# Nanobody replacements against a single-stranded DNA-binding protein

The starting design is a 116-residue nanobody that lies against strands and neighboring loops of a single-stranded DNA-binding protein from Pseudomonadota, using both its framework and its CDR loops. All structures and outcomes here are computed, with no experimental confirmation.

Target sequence: MALTSLIQVLKVNEKRSGSKDGRAWEMQDAECVLLNDDGEMEQVGVLQLPKALMGDAAPVPGIYMGAFALQAGMRDRRINAILTALTPYTRGKAGPAAGASAAPKV

Starting nanobody: EVKLVESGGGLVQPGGSLRLSCAASGSISRFITIGWYRQTPGKQRDLVADIYRGGNIIYGDSVKGRFTISRDNTKNTVYLQMNSLKPEDTAVYYCYGAIPYSGNYWGQGTQVTVSS

Folding the sequences together gives this model.
């Protein structure tokens, strides 16, 4: 199940890592703003980045369409929204026309 | 054409003040958010301050209480007043703005150096 929302990435926090029960773990989160459909600030929060968006692949600051999946926690079975992807904000109206991919990446 | 142009950077002594300006090439009401980020060599751009169309403001933790963002809609300009400057505020400061379904826009950056 996939849900989308406007997300502004404010900064990406340092990646943390360790080992538990012989298994490596890593976590990296980002300070974000949840935006409503009008682009107004609703809440400031922290999103855990999926592994594909950690380290060198971490997003630069800016506004994105965030994709979320609903997932049950392995221990507590609570259903949570988990960030799965960030896509450029320009998607939708402008389409793939020339100039539509002016991403903040240098 | 969307353009953001920073000005007001320079060299300042610790404890000093500086005011940055960001002029937009059109009405700043087009931006759902407009503000400032800064970058030191080898690090990512970090939030300094953002002001949203509805008037909400967010500051980075390290600048709260020392920096103030404001806007002047008649001049299509956003300002960053920086007080009590410290050497760790030394960075390139970028104006940033976002326009719905158009994208994220960055200025060219202005150097701020805090040094005795």

Numbering runs sequentially along each chain and follows no antibody scheme. Binder Y37, D50 and Y52 hydrogen-bond to target Q8, while binder Y52, N56 and I58 gather around target M41. Binder Y37, R45 and W106 meet target P61, and binder I32, Y96, A98 and N104 cover target G62 and I63. Each round is compared with the best design so far, called the reference. All replacements are in the binder.

## Round 1: G54A

In CDR2, G54 hydrogen-bonds through its backbone to target E40. Placed in the reference, G54A leaves predicted binding where it was. Alanine keeps the bond, which needs no side chain, and its methyl group appears to add nothing. Glycine stays.

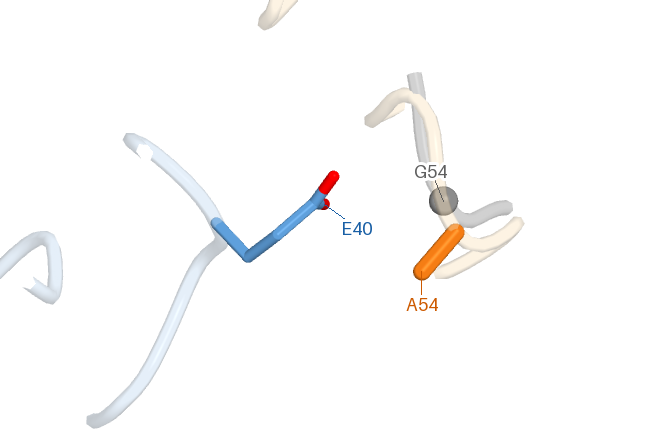
G54A beside target E40, with the old side chain gray, the new one orange and target residues blue. In every panel, a dashed line is a polar contact in that particular model; some don't hold up in repeat predictions, and the text doesn't count them.

## Round 2: I58L

I58, also in CDR2, rests against target M41. Variant I58L behaves as an improved binder in the prediction and becomes the reference. Leucine reaches target L10 and V44 instead, and the bond from binder G54 to target E40 disappears. Branching one carbon farther from the backbone probably suits this hydrophobic strand surface better.

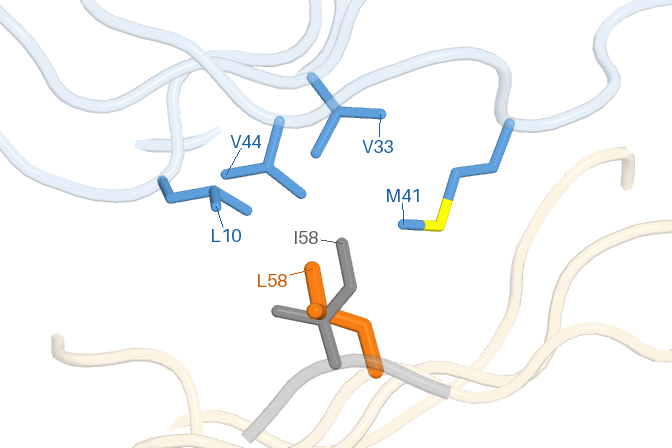
I58L with target L10, V33, M41 and V44.

## Round 3: L58W/A98S/N104S

L58 contacts target L10 and V44. In CDR3, A98 touches target I63, while N104 lies against target G62 and I63 and hydrogen-bonds to the I63 backbone. In the L58W/A98S/N104S variant, predicted recognition of the target is far poorer, so the reference stands. No reliable pose emerges. Added bulk at 58, polarity at 98 or shorter reach at 104 could each be responsible, and this round cannot separate them.

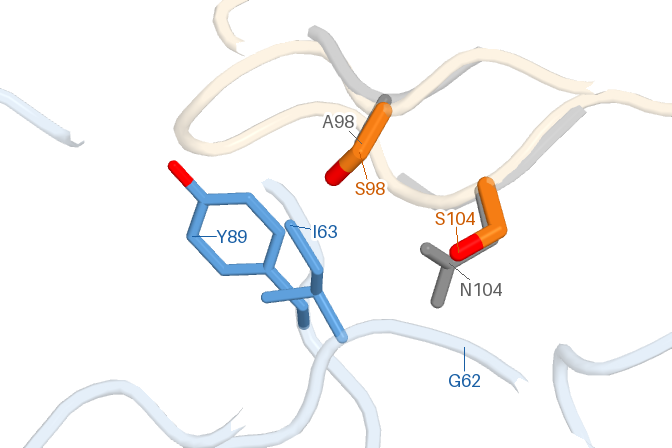
A98S and N104S overlaid on the reference pose, with target G62, I63 and Y89.

## Round 4: L58A

This replacement shortens the CDR2 leucine that meets target L10 and V44. For L58A, the computed binding verdict is strongly unfavorable, and leucine stays. The variant has no dependable placement on the target. A methyl group presumably cannot cover the hydrophobic surface that leucine or isoleucine can reach.

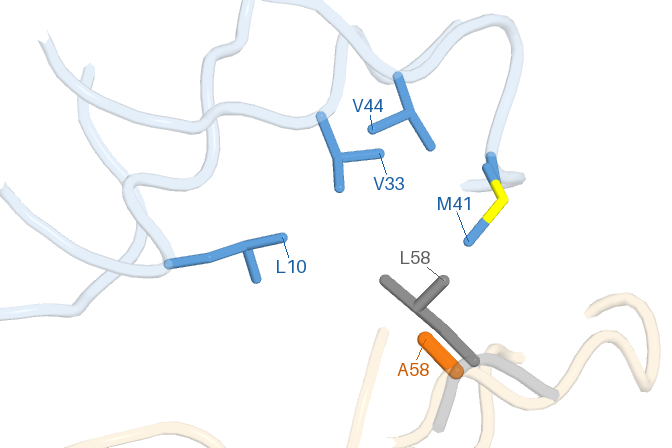
L58A with target L10, V33, M41 and V44.

## Round 5: A98I

A98 sets its methyl group against target I63. A98I yields a binder predicted to grip the target far less firmly than the reference, and it is dropped. Its position on the target is uncertain. Although isoleucine matches the hydrophobic character of I63, the space probably cannot hold a larger, branched side chain.

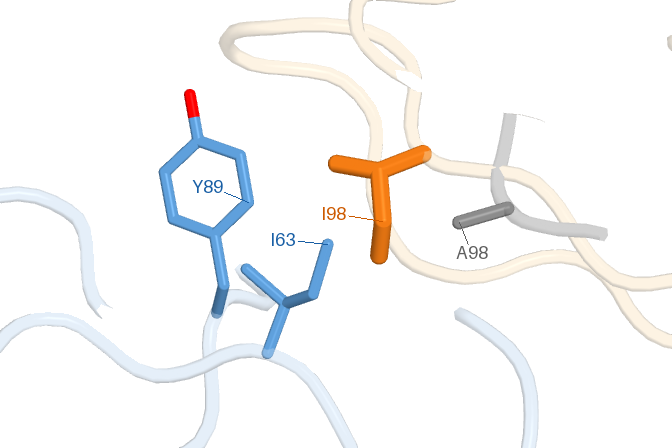
A98I with target I63 and Y89.

## Round 6: S102I

S102 in CDR3 only grazes target Y89, T90 and R91. Calculations indicate that S102I is neutral toward complex formation, so serine stays. The pose moves, and isoleucine merely brushes target Y89. Binder Y101 gains contact with that tyrosine, while binder G103 loses its backbone hydrogen bond to it. These changes may offset each other.

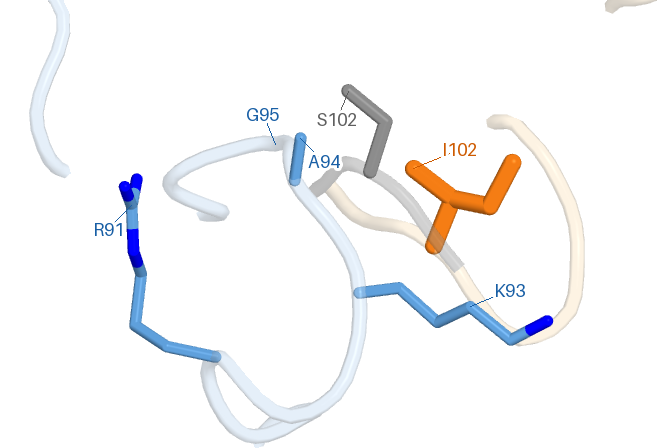
S102I with target R91, K93, A94 and G95.

## Round 7: N56D

N56 in CDR2 leans on target M41. Introducing N56D leaves modelled binding essentially unchanged, and the reference keeps asparagine. Aspartate holds the same contact, and binder Y101 picks up target R91. The two side chains are nearly the same shape, which seems to matter more here than charge.

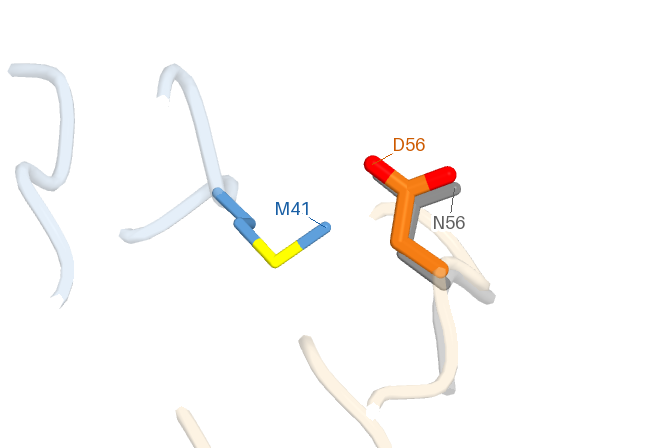
N56D beside target M41.

## Round 8: Y52L

Y52 in CDR2 hydrogen-bonds to target Q8 and nestles against Q8, V33, L35 and M41. Variant Y52L is predicted to be a severely compromised binder and is set aside. No convincing complex forms. Leucine lacks both the hydroxyl and the broad ring, so the loss could reflect the hydrogen bond, the packing or both.

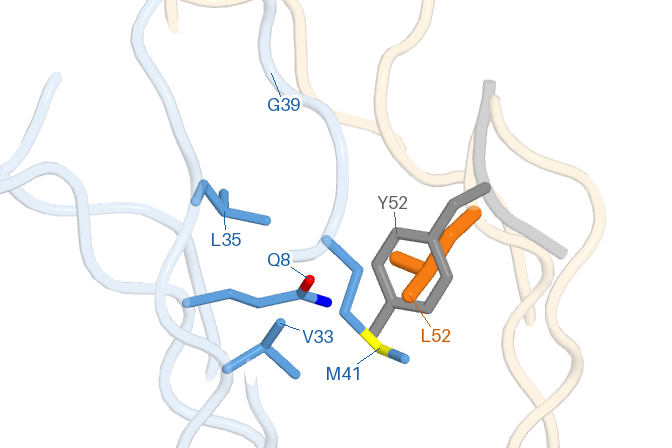
Y52L with target Q8, V33, L35, G39 and M41.

## Round 9: Y96F

Y96 in CDR3 covers target G62 and hydrogen-bonds to the backbone of target I63. In the Y96F variant, computed recognition of the target is intact but no better, so tyrosine stays. Phenylalanine keeps the G62 contact and gives up the bond. The hydroxyl appears dispensable while a ring still covers the glycine.

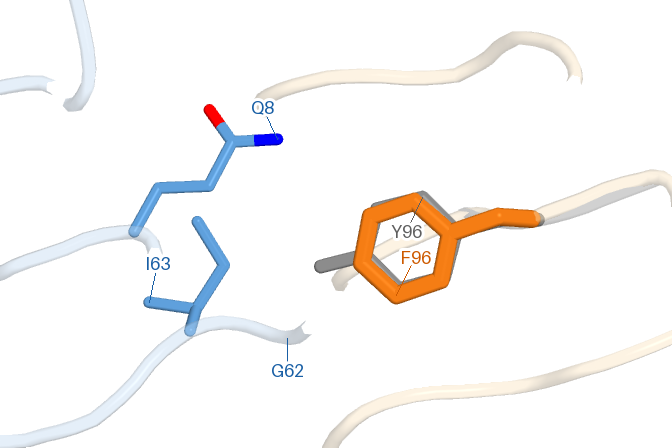
Y96F with target Q8, G62 and I63.

## Round 10: N56D/P100L/S102E

N56 touches target M41. In CDR3, P100 skims target Y89, and S102 skims target Y89, T90 and R91. The predicted binding verdict on N56D/P100L/S102E is favorable, and all three replacements enter the reference.

D56 keeps the M41 contact, L100 settles against target D38, and E102 only brushes target T90. Binder G103 loses its backbone bond to target Y89. Leucine's longer reach and freer backbone offer a plausible explanation, while glutamate shows no salt bridge to target R91. N56D alone was neutral, but the other two are never tested singly, so no one replacement earns the credit.

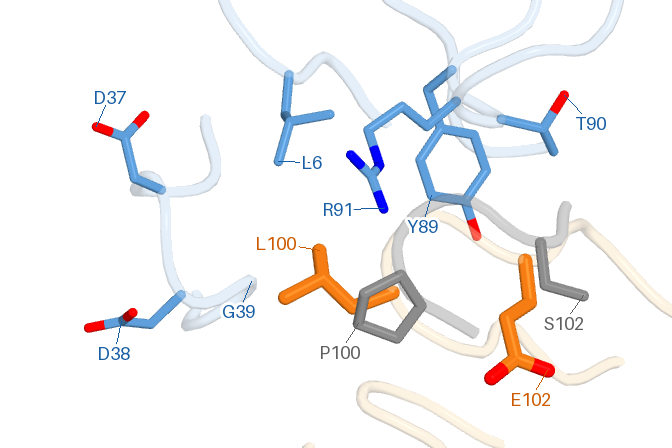
P100L and S102E with target L6, D37, D38, G39, Y89, T90 and R91.

## Round 11: D50S

D50 in CDR2 is one of the hydrogen-bond partners of target Q8. D50S yields a binder expected to hold the target less firmly, so aspartate stays. Serine makes no lasting contact, probably because it is too short to reach the glutamine. A new contact between binder R53 and target E40 does not make up the difference.

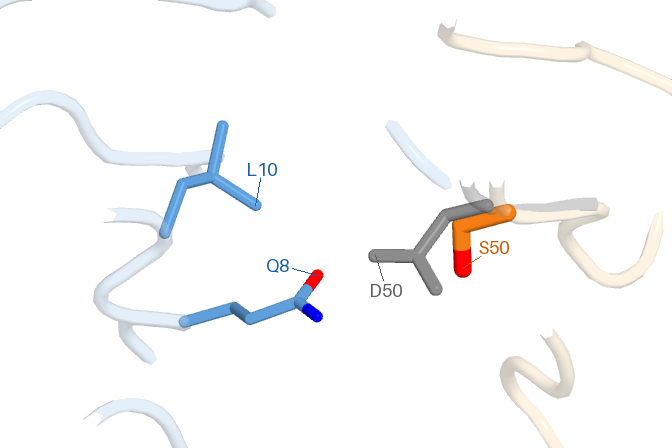
D50S with target Q8 and L10.

## Round 12: G54S

In the current reference, G54 has no stable contact with the target. Calculations indicate that G54S favors complex formation, and it is carried forward. Serine has no stable contact either, but binder L47 gains a backbone-to-backbone hydrogen bond with target L10, and binder L58 adds target M41.

The effect looks indirect, perhaps through the shape of CDR2. Alanine was neutral in an earlier background, so simply removing glycine may not be enough. The hydroxyl or the intervening replacements could matter.

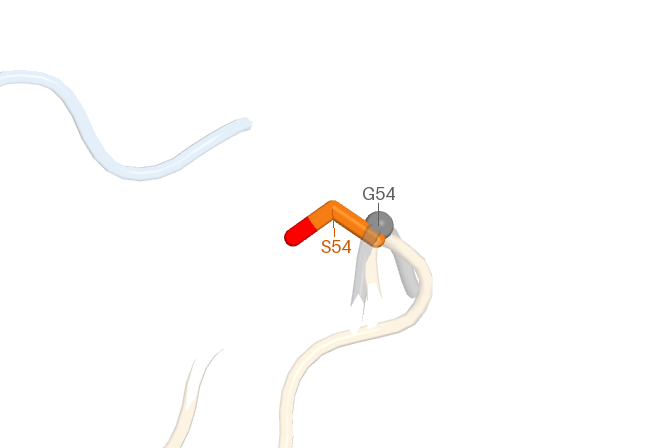
G54S, with no target residue close enough to be drawn.

## Round 13: I32R

I32 in CDR1 sits against target G39 and I63. Placed in the reference, I32R shifts predicted binding unfavorably and is not kept. Arginine contacts target D38 and G39 and hydrogen-bonds to the D38 backbone, while binder S54 gains a bond to target E40. The I63 contact is lost, however, and the new polar contacts apparently cannot replace isoleucine's close hydrophobic fit.

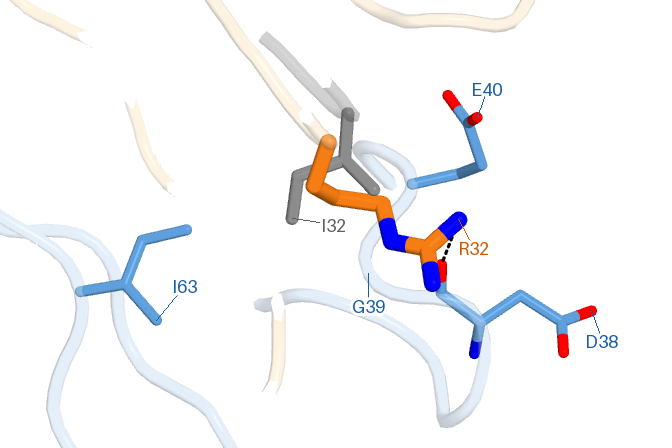
I32R with target D38, G39, E40 and I63.

## Round 14: I32L

Here the isoleucine bridging target G39 and I63 is exchanged for its isomer. Variant I32L behaves as a weaker binder in the model, and isoleucine stays. Leucine touches the same two residues, and binder L100 gains target Y89, so the contacts do not explain the decline. Together with the arginine result, this suggests a preference for isoleucine's particular shape.

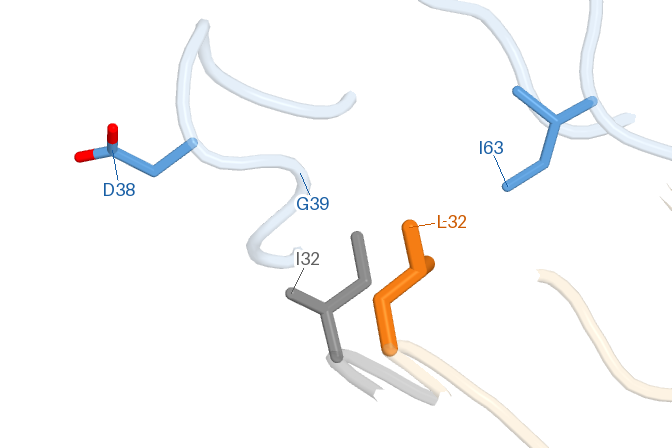
I32L with target D38, G39 and I63.

## Round 15: N104R

N104 lies against target G62 and I63 and hydrogen-bonds to the I63 backbone. In the N104R variant, predicted recognition is much poorer, and the reference is unchanged. The binder finds no trustworthy pose. A long, charged side chain probably cannot reproduce the fit of a compact amide against the target's main chain.

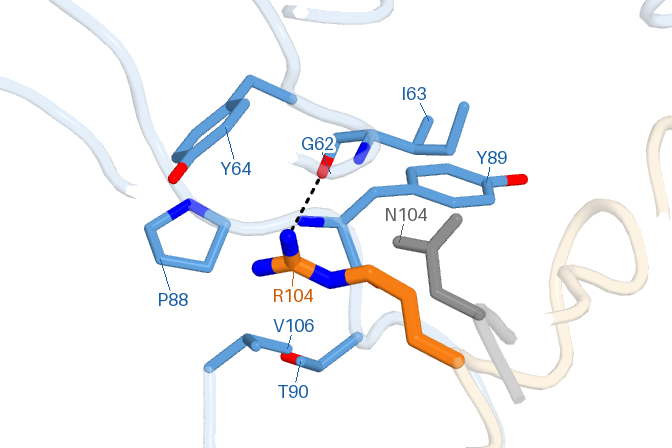
N104R with target G62, I63, Y64, P88, Y89, T90 and V106.

## Round 16: N104S

The same asparagine, with its G62 and I63 contacts and its bond to the I63 backbone, now becomes a smaller polar residue. For N104S, the computed verdict is strongly unfavorable, so asparagine stays. Serine makes only glancing contact with target I63 and Y89. Binder Y96 regains a bond to the I63 backbone without rescuing the variant.

With both a longer and a shorter residue doing badly, asparagine's size and bonding geometry seem important. N104S could also account for the loss in round 3, though that does not clear the other two replacements.

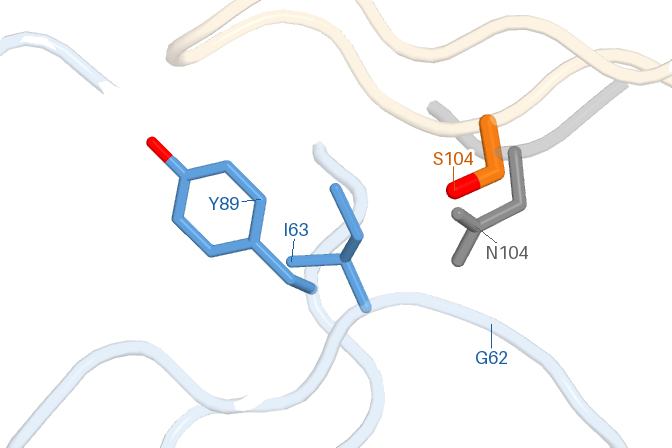
N104S with target G62, I63 and Y89.

## The final design

The best design overall comes from round 12 and carries G54S/N56D/I58L/P100L/S102E. It is predicted to bind far better than the start, with moderate confidence in the modelled interface.

Final nanobody: EVKLVESGGGLVQPGGSLRLSCAASGSISRFITIGWYRQTPGKQRDLVADIYRSGDILYGDSVKGRFTISRDNTKNTVYLQMNSLKPEDTAVYYCYGAILYEGNYWGQGTQVTVSS

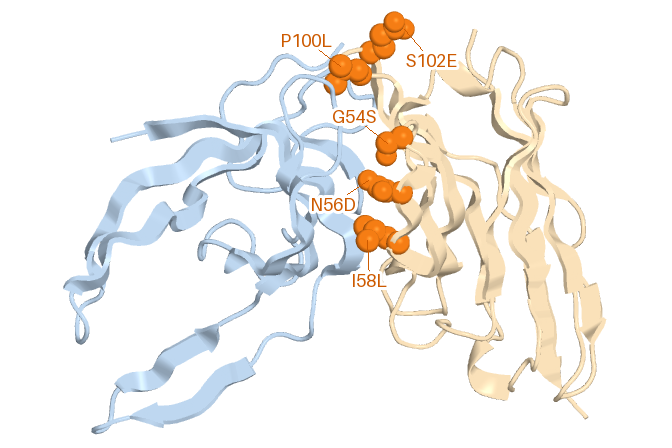
The whole final complex, with the target pale blue, the binder pale orange and side chains that differ from the start as orange spheres.

## What this target wants

On the target's strands, the predictions favor polar partners for Q8 alongside hydrophobic cover for M41 and V44. Binder Y52 and D50 hydrogen-bond to Q8, and leucine suits binder position 58 better than isoleucine or alanine. Binder framework residues Y37, R45, L47 and W106 supply contacts around target Q8, L10 and P61, though none is varied here.

Around target G62 and I63, the predictions favor a precise fit: isoleucine at binder 32, a small alanine at 98 and asparagine at 104. Either tyrosine or phenylalanine serves at 96.

The periphery appears more forgiving. Binder 56 accepts asparagine or aspartate, and 102 tolerates isoleucine. Serine is favored at 54, apparently indirectly, while L100 and E102 are supported only as a set with D56.

The predictions argue against shortening binder D50, Y52 or L58, enlarging A98, and exchanging I32 or N104, even when the variant gains a hydrogen bond elsewhere.